Q: The target is an ester cyclase from a Chloroflexota bacterium: MSAEENAALVRRYFAECVARLGGPDRDRALALADELLTDDFVMFYNNDTDEEAGHGRTHHKAFLVTHARNFPDDHWTVEALVAEGDTVACRWRIQSKHARTGSSIDVRAADFFRVRDGRLAELRRFLDFKGLDQQKVRPRT
The starting nanobody, numbered sequentially along its chain, is: DVQLVESGGGLVQPGGSLRLSCAASESILSWNTVAWYRQGPGEQRELVAVIRAGYLEDYADSVKGRFTISRDNAKNMVYLLMSNLRPEDTAVYYCNRGGKEPWGQGTQVTVSS

In silico complex, binder last:
Amino acid sequence: MSAEENAALVRRYFAECVARLGGPDRDRALALADELLTDDFVMFYNNDTDEEAGHGRTHHKAFLVTHARNFPDDHWTVEALVAEGDTVACRWRIQSKHARTGSSIDVRAADFFRVRDGRLAELRRFLDFKGLDQQKVRPRT
Amino acid sequence: DVQLVESGGGLVQPGGSLRLSCAASESILSWNTVAWYRQGPGEQRELVAVIRAGYLEDYADSVKGRFTISRDNAKNMVYLLMSNLRPEDTAVYYCNRGGKEPWGQGTQVTVSS
């Protein structure tokens, strides 16, 4: 697929899967994940080794449901996106409130996707855990 | 190698509460996953509660609404708050970085009248 088509795939993932899991379209969003992700999709956080990574489309769908449960009113913004070949890189921001603790978060991350056979095959996410931890320990006022 | 020391277990009546603690020998700030597992008599070790991606909580169905996992990164501590305990919760409880060696000694929780 072209770089433009790969970029569109990533934008669909955020707009139609991730963003829809907290609302009435949850079942449709999960069904769409079966179209957008390879069966062997893998997600790495920061310095995750292969053994530590989240392996499989089924695992990733469960991860997304867990995220939506923890942050039911999250607001995702893709702030920048570049695509070249089968790689799509983006920077995003999430603004939300933790469902159990009530703590507000406002964090940014960088994601690197690999596309294979018209589907997302890999996500490497770089997230500032120290910044996120400080927001939860010291709520913003 | 990281060392994990679980504590806070004990004998408690049904409906009671306990707070388990886990002290890690290194900083846990960069750990994406922290979890509590349990192993009952003659059973396999099972996942009870987990924090993934540093902040996303998830629970086994058998403990949802009764147990709460938390972490204190500044103190290198992981906690499991258990409430409304049942005899079926009787087990040795272990904290871990996602199901890998090394395991600590665990802490025994016994729920009986």

A: Every structure and outcome here is a computed prediction, with no laboratory measurement behind it.

Q: How does the nanobody fare with S30G in CDR1 and L56R in CDR2?

A: It ranks far lower than the start, with no reliable placement on the target. S30 only grazes the target's F129, but L56 nestles against its F63, H67, N70 and F71. That largely aromatic patch plausibly suits leucine better than a charged arginine.

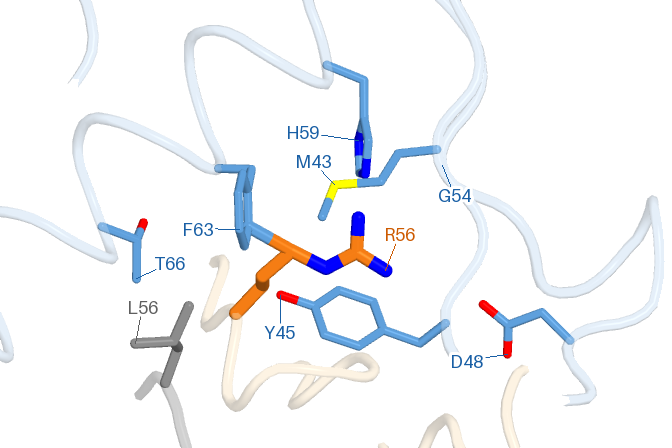
L56R is shown near the target's Y45, F63 and T66, with the old side chain gray, the new one orange and target residues blue. Here and below, any dashes link polar atoms that lie close in one sampled model; only those that persist from model to model count as bonds in the text.

Q: What about N32R and T33N in CDR1, with A53G in CDR2?

A: Predicted binding is greatly reduced, and the pose becomes uncertain. In the incumbent, N32 hydrogen-bonds to the target's D48 and Y45 backbone and rests against Y45 and F129. A53 also touches Y45, while T33 has no steady partner. Arginine may fit poorly, or glycine may loosen the loop.

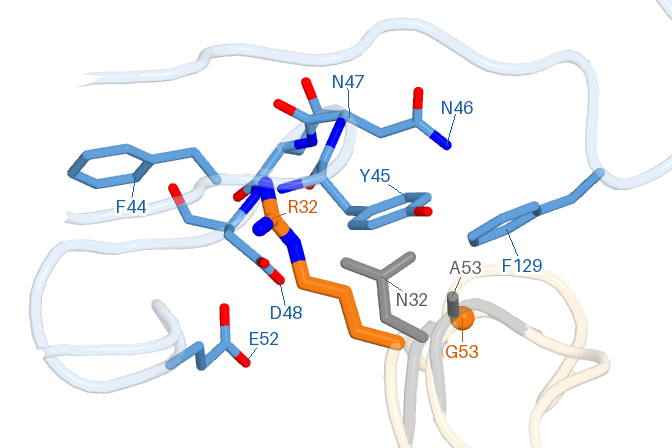
N32R and A53G are overlaid on the earlier pose near the target's Y45, D48 and F129.

Q: And N32D, paired with K100N in CDR3?

A: This candidate ranks much lower and finds no dependable pose. Aspartate puts a negative charge beside the target's D48, while K100N removes a positive one lying against its E52. Both could be unwelcome on this acidic surface.

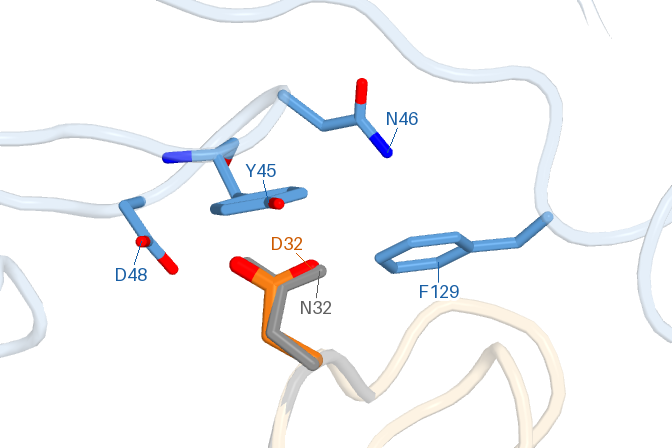
N32D is overlaid on the earlier pose beside the target's Y45 and D48.

Q: What do L29A and N32K do in CDR1?

A: They sharply reduce predicted binding, leaving the arrangement unresolved. Alanine trims the side chain that leans on the target's K130. Lysine could in principle pair with the target's D48, so the loss cannot be pinned on it.

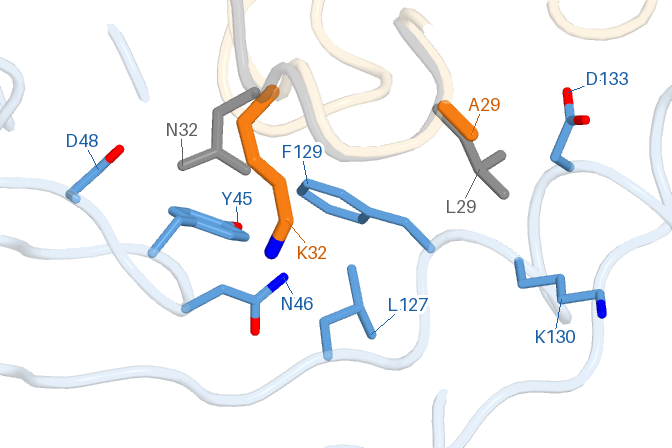
N32K and L29A are overlaid on the earlier pose near the target's D48, F129 and K130.

Q: Suppose L29Y and L56Y go in together?

A: The candidate ranks far below the incumbent, without a trustworthy pose. Tyrosine's rigid ring may be too bulky against the target's K130, in its F63 and F71 patch, or both.

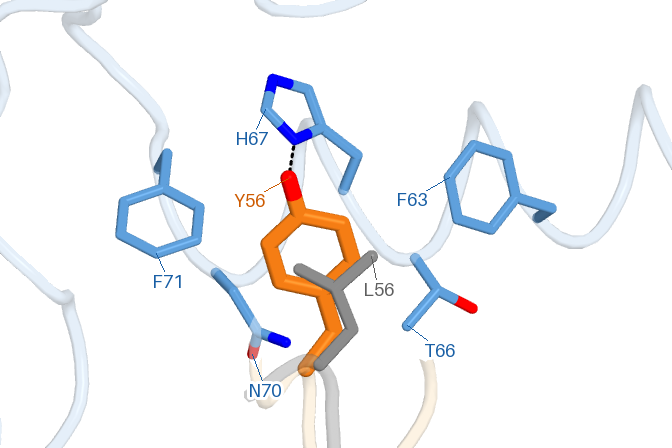
L56Y appears beside the target's F63, H67 and F71.

Q: How about G54F and D58Y in CDR2?

A: Predicted binding is much reduced, and no clear complex emerges. D58 hydrogen-bonds to the target's T66 and forms a salt bridge with its R69, a charge pairing tyrosine cannot supply. Phenylalanine also adds bulk where G54 just brushes the target's F129.

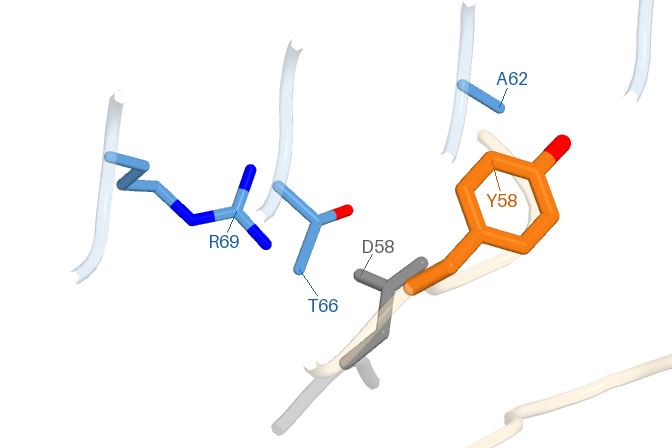
D58Y is drawn with the target's A62, T66 and R69.

Q: What happens with Y55W and L56D?

A: The pair ranks far lower, with its position in doubt. Y55 lies against the target's F71 and L132, where tryptophan may be too large. Aspartate probably pays a price for shedding water in leucine's aromatic niche.

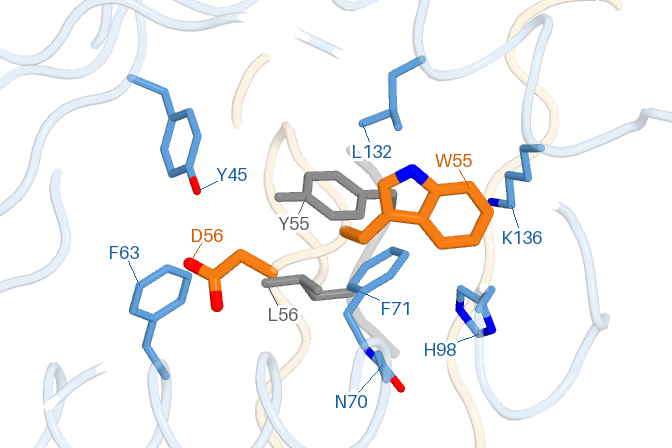
Y55W and L56D are shown near the target's F63, F71 and L132.

Q: And L56N, with R97H in CDR3?

A: Predicted binding is heavily reduced, with no credible docking. Asparagine is close to leucine in size but polar, and mostly neutral histidine is unlikely to keep R97's salt bridge to the target's E52.

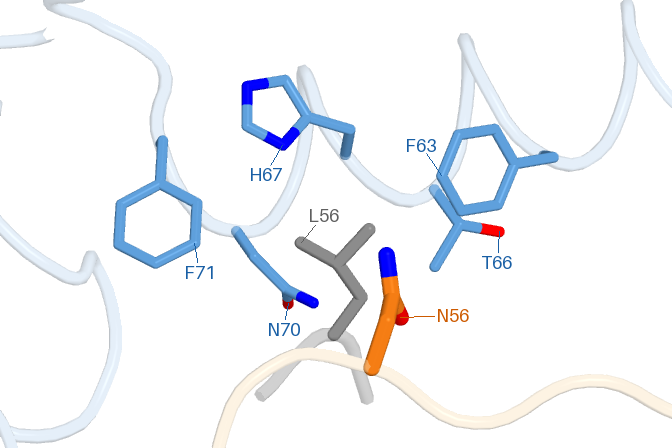
L56N sits among the target's F63, H67, N70 and F71.

Q: What comes of S30Y, G54K and Y55L?

A: Together they rank much lower, and the pose is unsettled. Large side chains replace small ones that skim the target's F129, while leucine replaces the ring against its F71 and L132. Crowding or lost packing could be responsible.

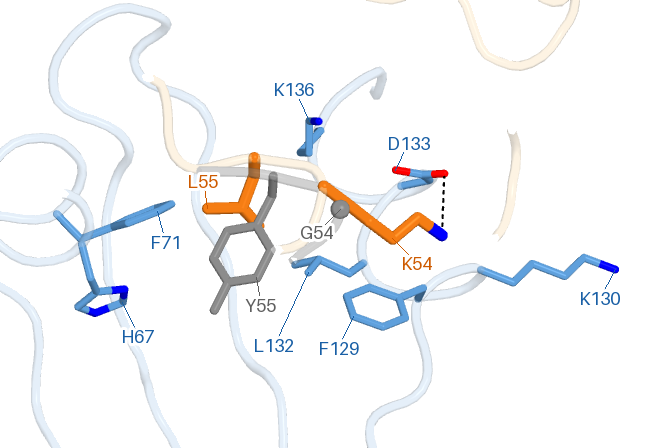
Y55L and G54K appear near the target's F71, F129 and L132.

Q: How do S30R, A53D and R97P fare?

A: Predicted binding is steeply reduced, leaving no convincing placement. Arginine adds bulk near the target's F129, aspartate brings charge to its Y45 ring, and proline removes the salt bridge to its E52. Any of these might hurt.

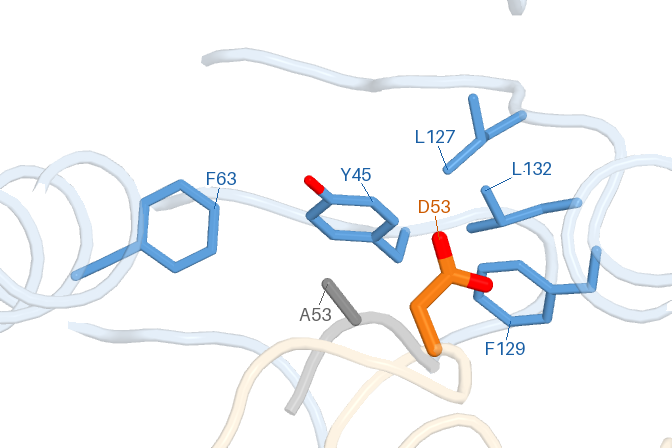
A53D is overlaid on the earlier pose near the target's Y45, F63 and F129.

Q: What about L29V, R52L and Y55M?

A: This candidate ranks higher and becomes the incumbent. V29 keeps the contact with the target's K130. R52 only grazed the target's H59, and L52 instead brushes its F63 and T66. M55 retains the target's F71 and L132, reaches K136 and makes a backbone hydrogen bond to H98, while the binder's G54 backbone bonds to K136. Flexible methionine may let the loop settle closer, though the mutations share the credit.

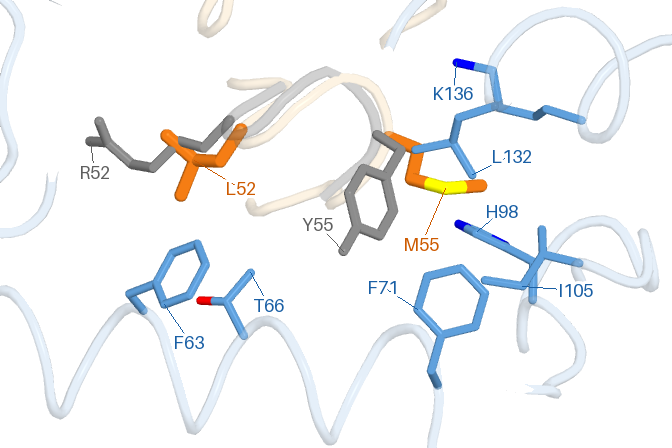
Y55M and R52L are shown with the target's F63, F71, H98, L132 and K136.

Q: On that background, what do L56I and E57D do?

A: Predicted binding is reduced, so neither is kept. Isoleucine gains the target's T66 but loses F71. D57 preserves E57's backbone hydrogen bond to the target's N70 and its salt bridge with R100, and adds a hydrogen bond to H98. However, it no longer lies along R100, nor does the binder's framework residue T68. The lost packing may outweigh the new bond.

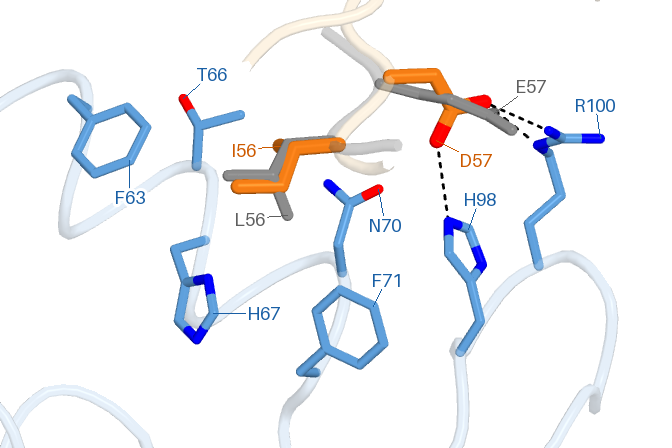
L56I and E57D are drawn with the target's F71, H98 and R100.

Q: And S30N with N32K?

A: The candidate ranks far higher, and both mutations carry forward. N30 only skims the target's F129 and K130. K32 keeps asparagine's contacts with the target's Y45 and F129, replaces the hydrogen bond to D48 with a salt bridge, and hydrogen-bonds to the E52 backbone. Lysine seems well matched, with a hydrocarbon stem for the rings and a charged tip for the acid. Yet it also featured in the much lower-ranking L29A candidate, so its value apparently depends on the surrounding sequence.

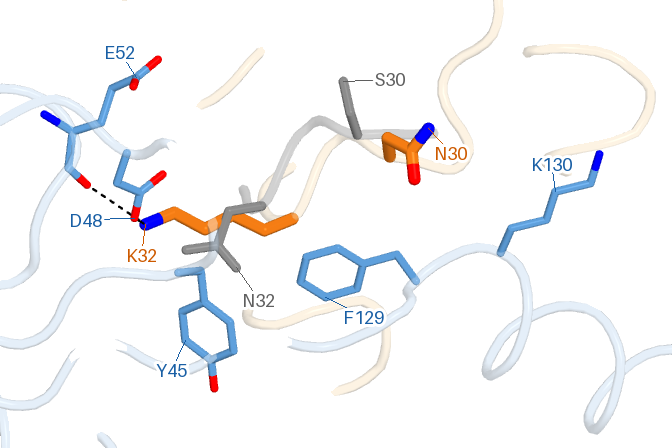
N32K and S30N appear near the target's Y45, D48, E52 and F129.

Q: What follows from G54P, with G99R in CDR3?

A: Predicted binding is improved, making this the incumbent. G54 only brushed the target's F129 and K136, whereas proline sits against F129 and may stiffen CDR2. G99 had no steady partner, but arginine forms a salt bridge with the target's E52. The binder's L52 also settles onto the target's T66. These gains apparently outweigh losing the contacts of A53, L56 and the E57 backbone with the target's F63, N70 and R69, respectively.

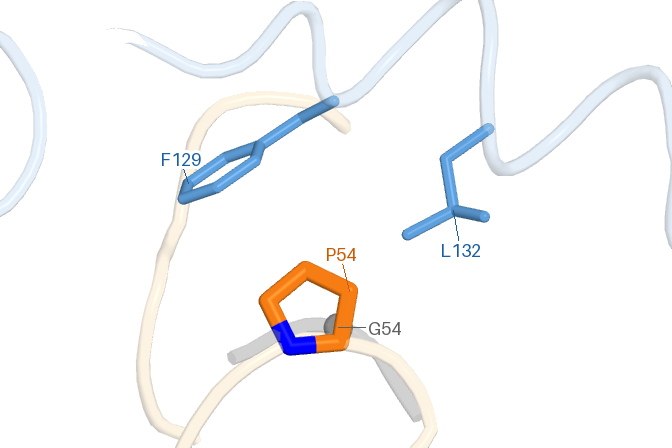
G54P is shown beside the target's F129 and L132.

Q: How do A53S and L56H compare?

A: They rank lower and are dropped. S53 adds the target's F63 to its Y45 contact. H56 keeps leucine's partners, adds the target's T66 and N70, and hydrogen-bonds to H67. Elsewhere, the binder's L52 leaves the target's T66, M55 stops resting on H98, and the E52 salt bridge passes from R99 to K100. The contacts don't clearly explain the decline, though burying polar groups may carry a cost.

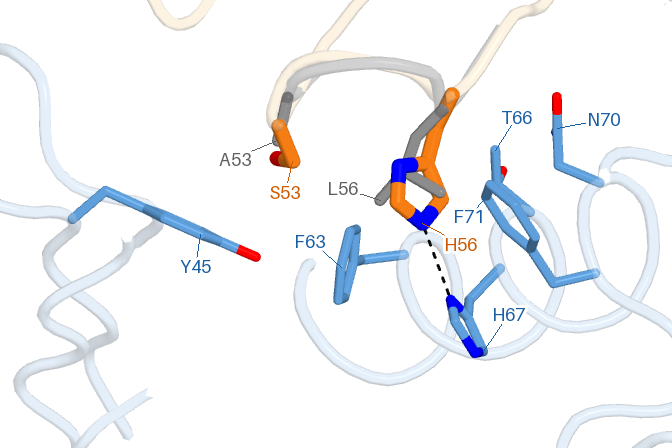
L56H and A53S are drawn with the target's Y45, F63, H67 and F71.

Q: What about L52E with L56F?

A: Predicted binding is greatly reduced, and the pose is no longer reliable. Glutamate puts a charge where L52 meets the target's T66. Phenylalanine keeps position 56 hydrophobic but may be too large for the space by the target's F63, H67 and F71.

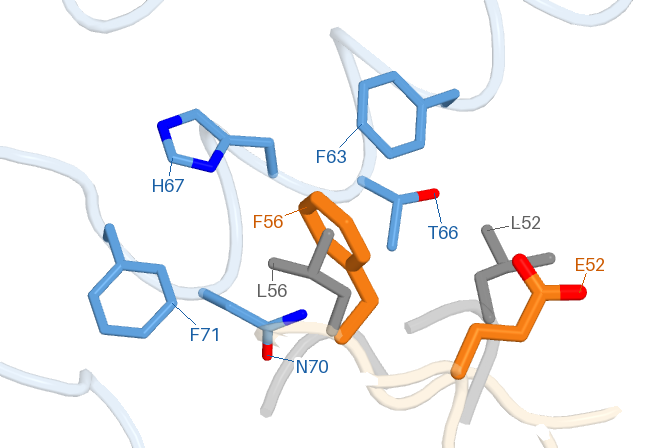
L56F and L52E appear near the target's F63, T66 and F71.

Q: And L52E with L56P?

A: This ranks far lower too, with no firm placement. Proline shortens the reach toward the target's aromatic patch and constrains the backbone. L52E is common to both candidates, but neither isolates it.

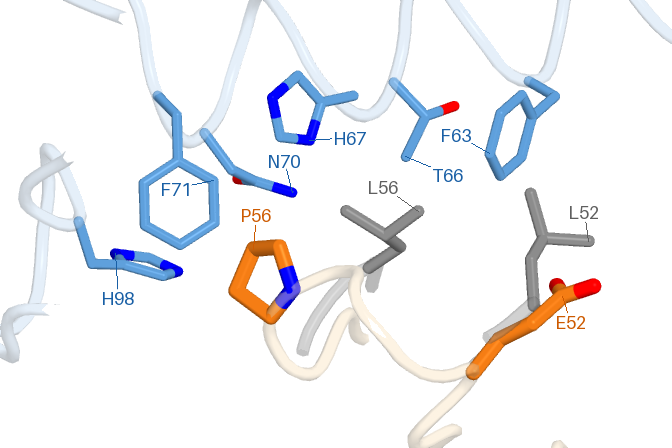
L56P and L52E are shown near the target's T66, H67 and F71.

Q: Which design is best overall?

A: The incumbent, carrying L29V, S30N, N32K, R52L, G54P, Y55M and G99R, ranks far higher than the start and has a confidently predicted interface: DVQLVESGGGLVQPGGSLRLSCAASESIVNWKTVAWYRQGPGEQRELVAVILAPMLEDYADSVKGRFTISRDNAKNMVYLLMSNLRPEDTAVYYCNRGRKEPWGQGTQVTVSS

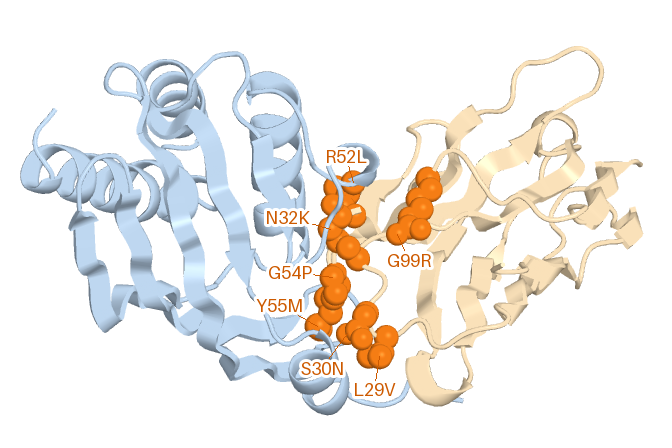
The final complex shows the target in pale blue, the binder in pale orange and side chains that differ from the start as orange spheres.

Q: What does this target want from a binder?

A: The predictions favor a largely nonpolar stretch of CDR2: L52 on the target's T66, small A53 on Y45, P54 on F129, flexible M55 among F71, H98, I105, L132 and K136, and L56 against F63, H67 and F71. Around it they favor complementary charges, with the binder's K32 and R99 facing the target's D48 and E52, and its E57 and D58 facing R100 and R69. The binder's V29 and framework residues T68 and N73 add support at the target's K130, R100 and D133.

They disfavor candidates that replace L56, put acids at binder positions 32, 52 or 53, or introduce bulky aromatic rings into CDR1 or CDR2. Since mutations always come in groups, these are patterns across candidates, and no single mutation's effect is established.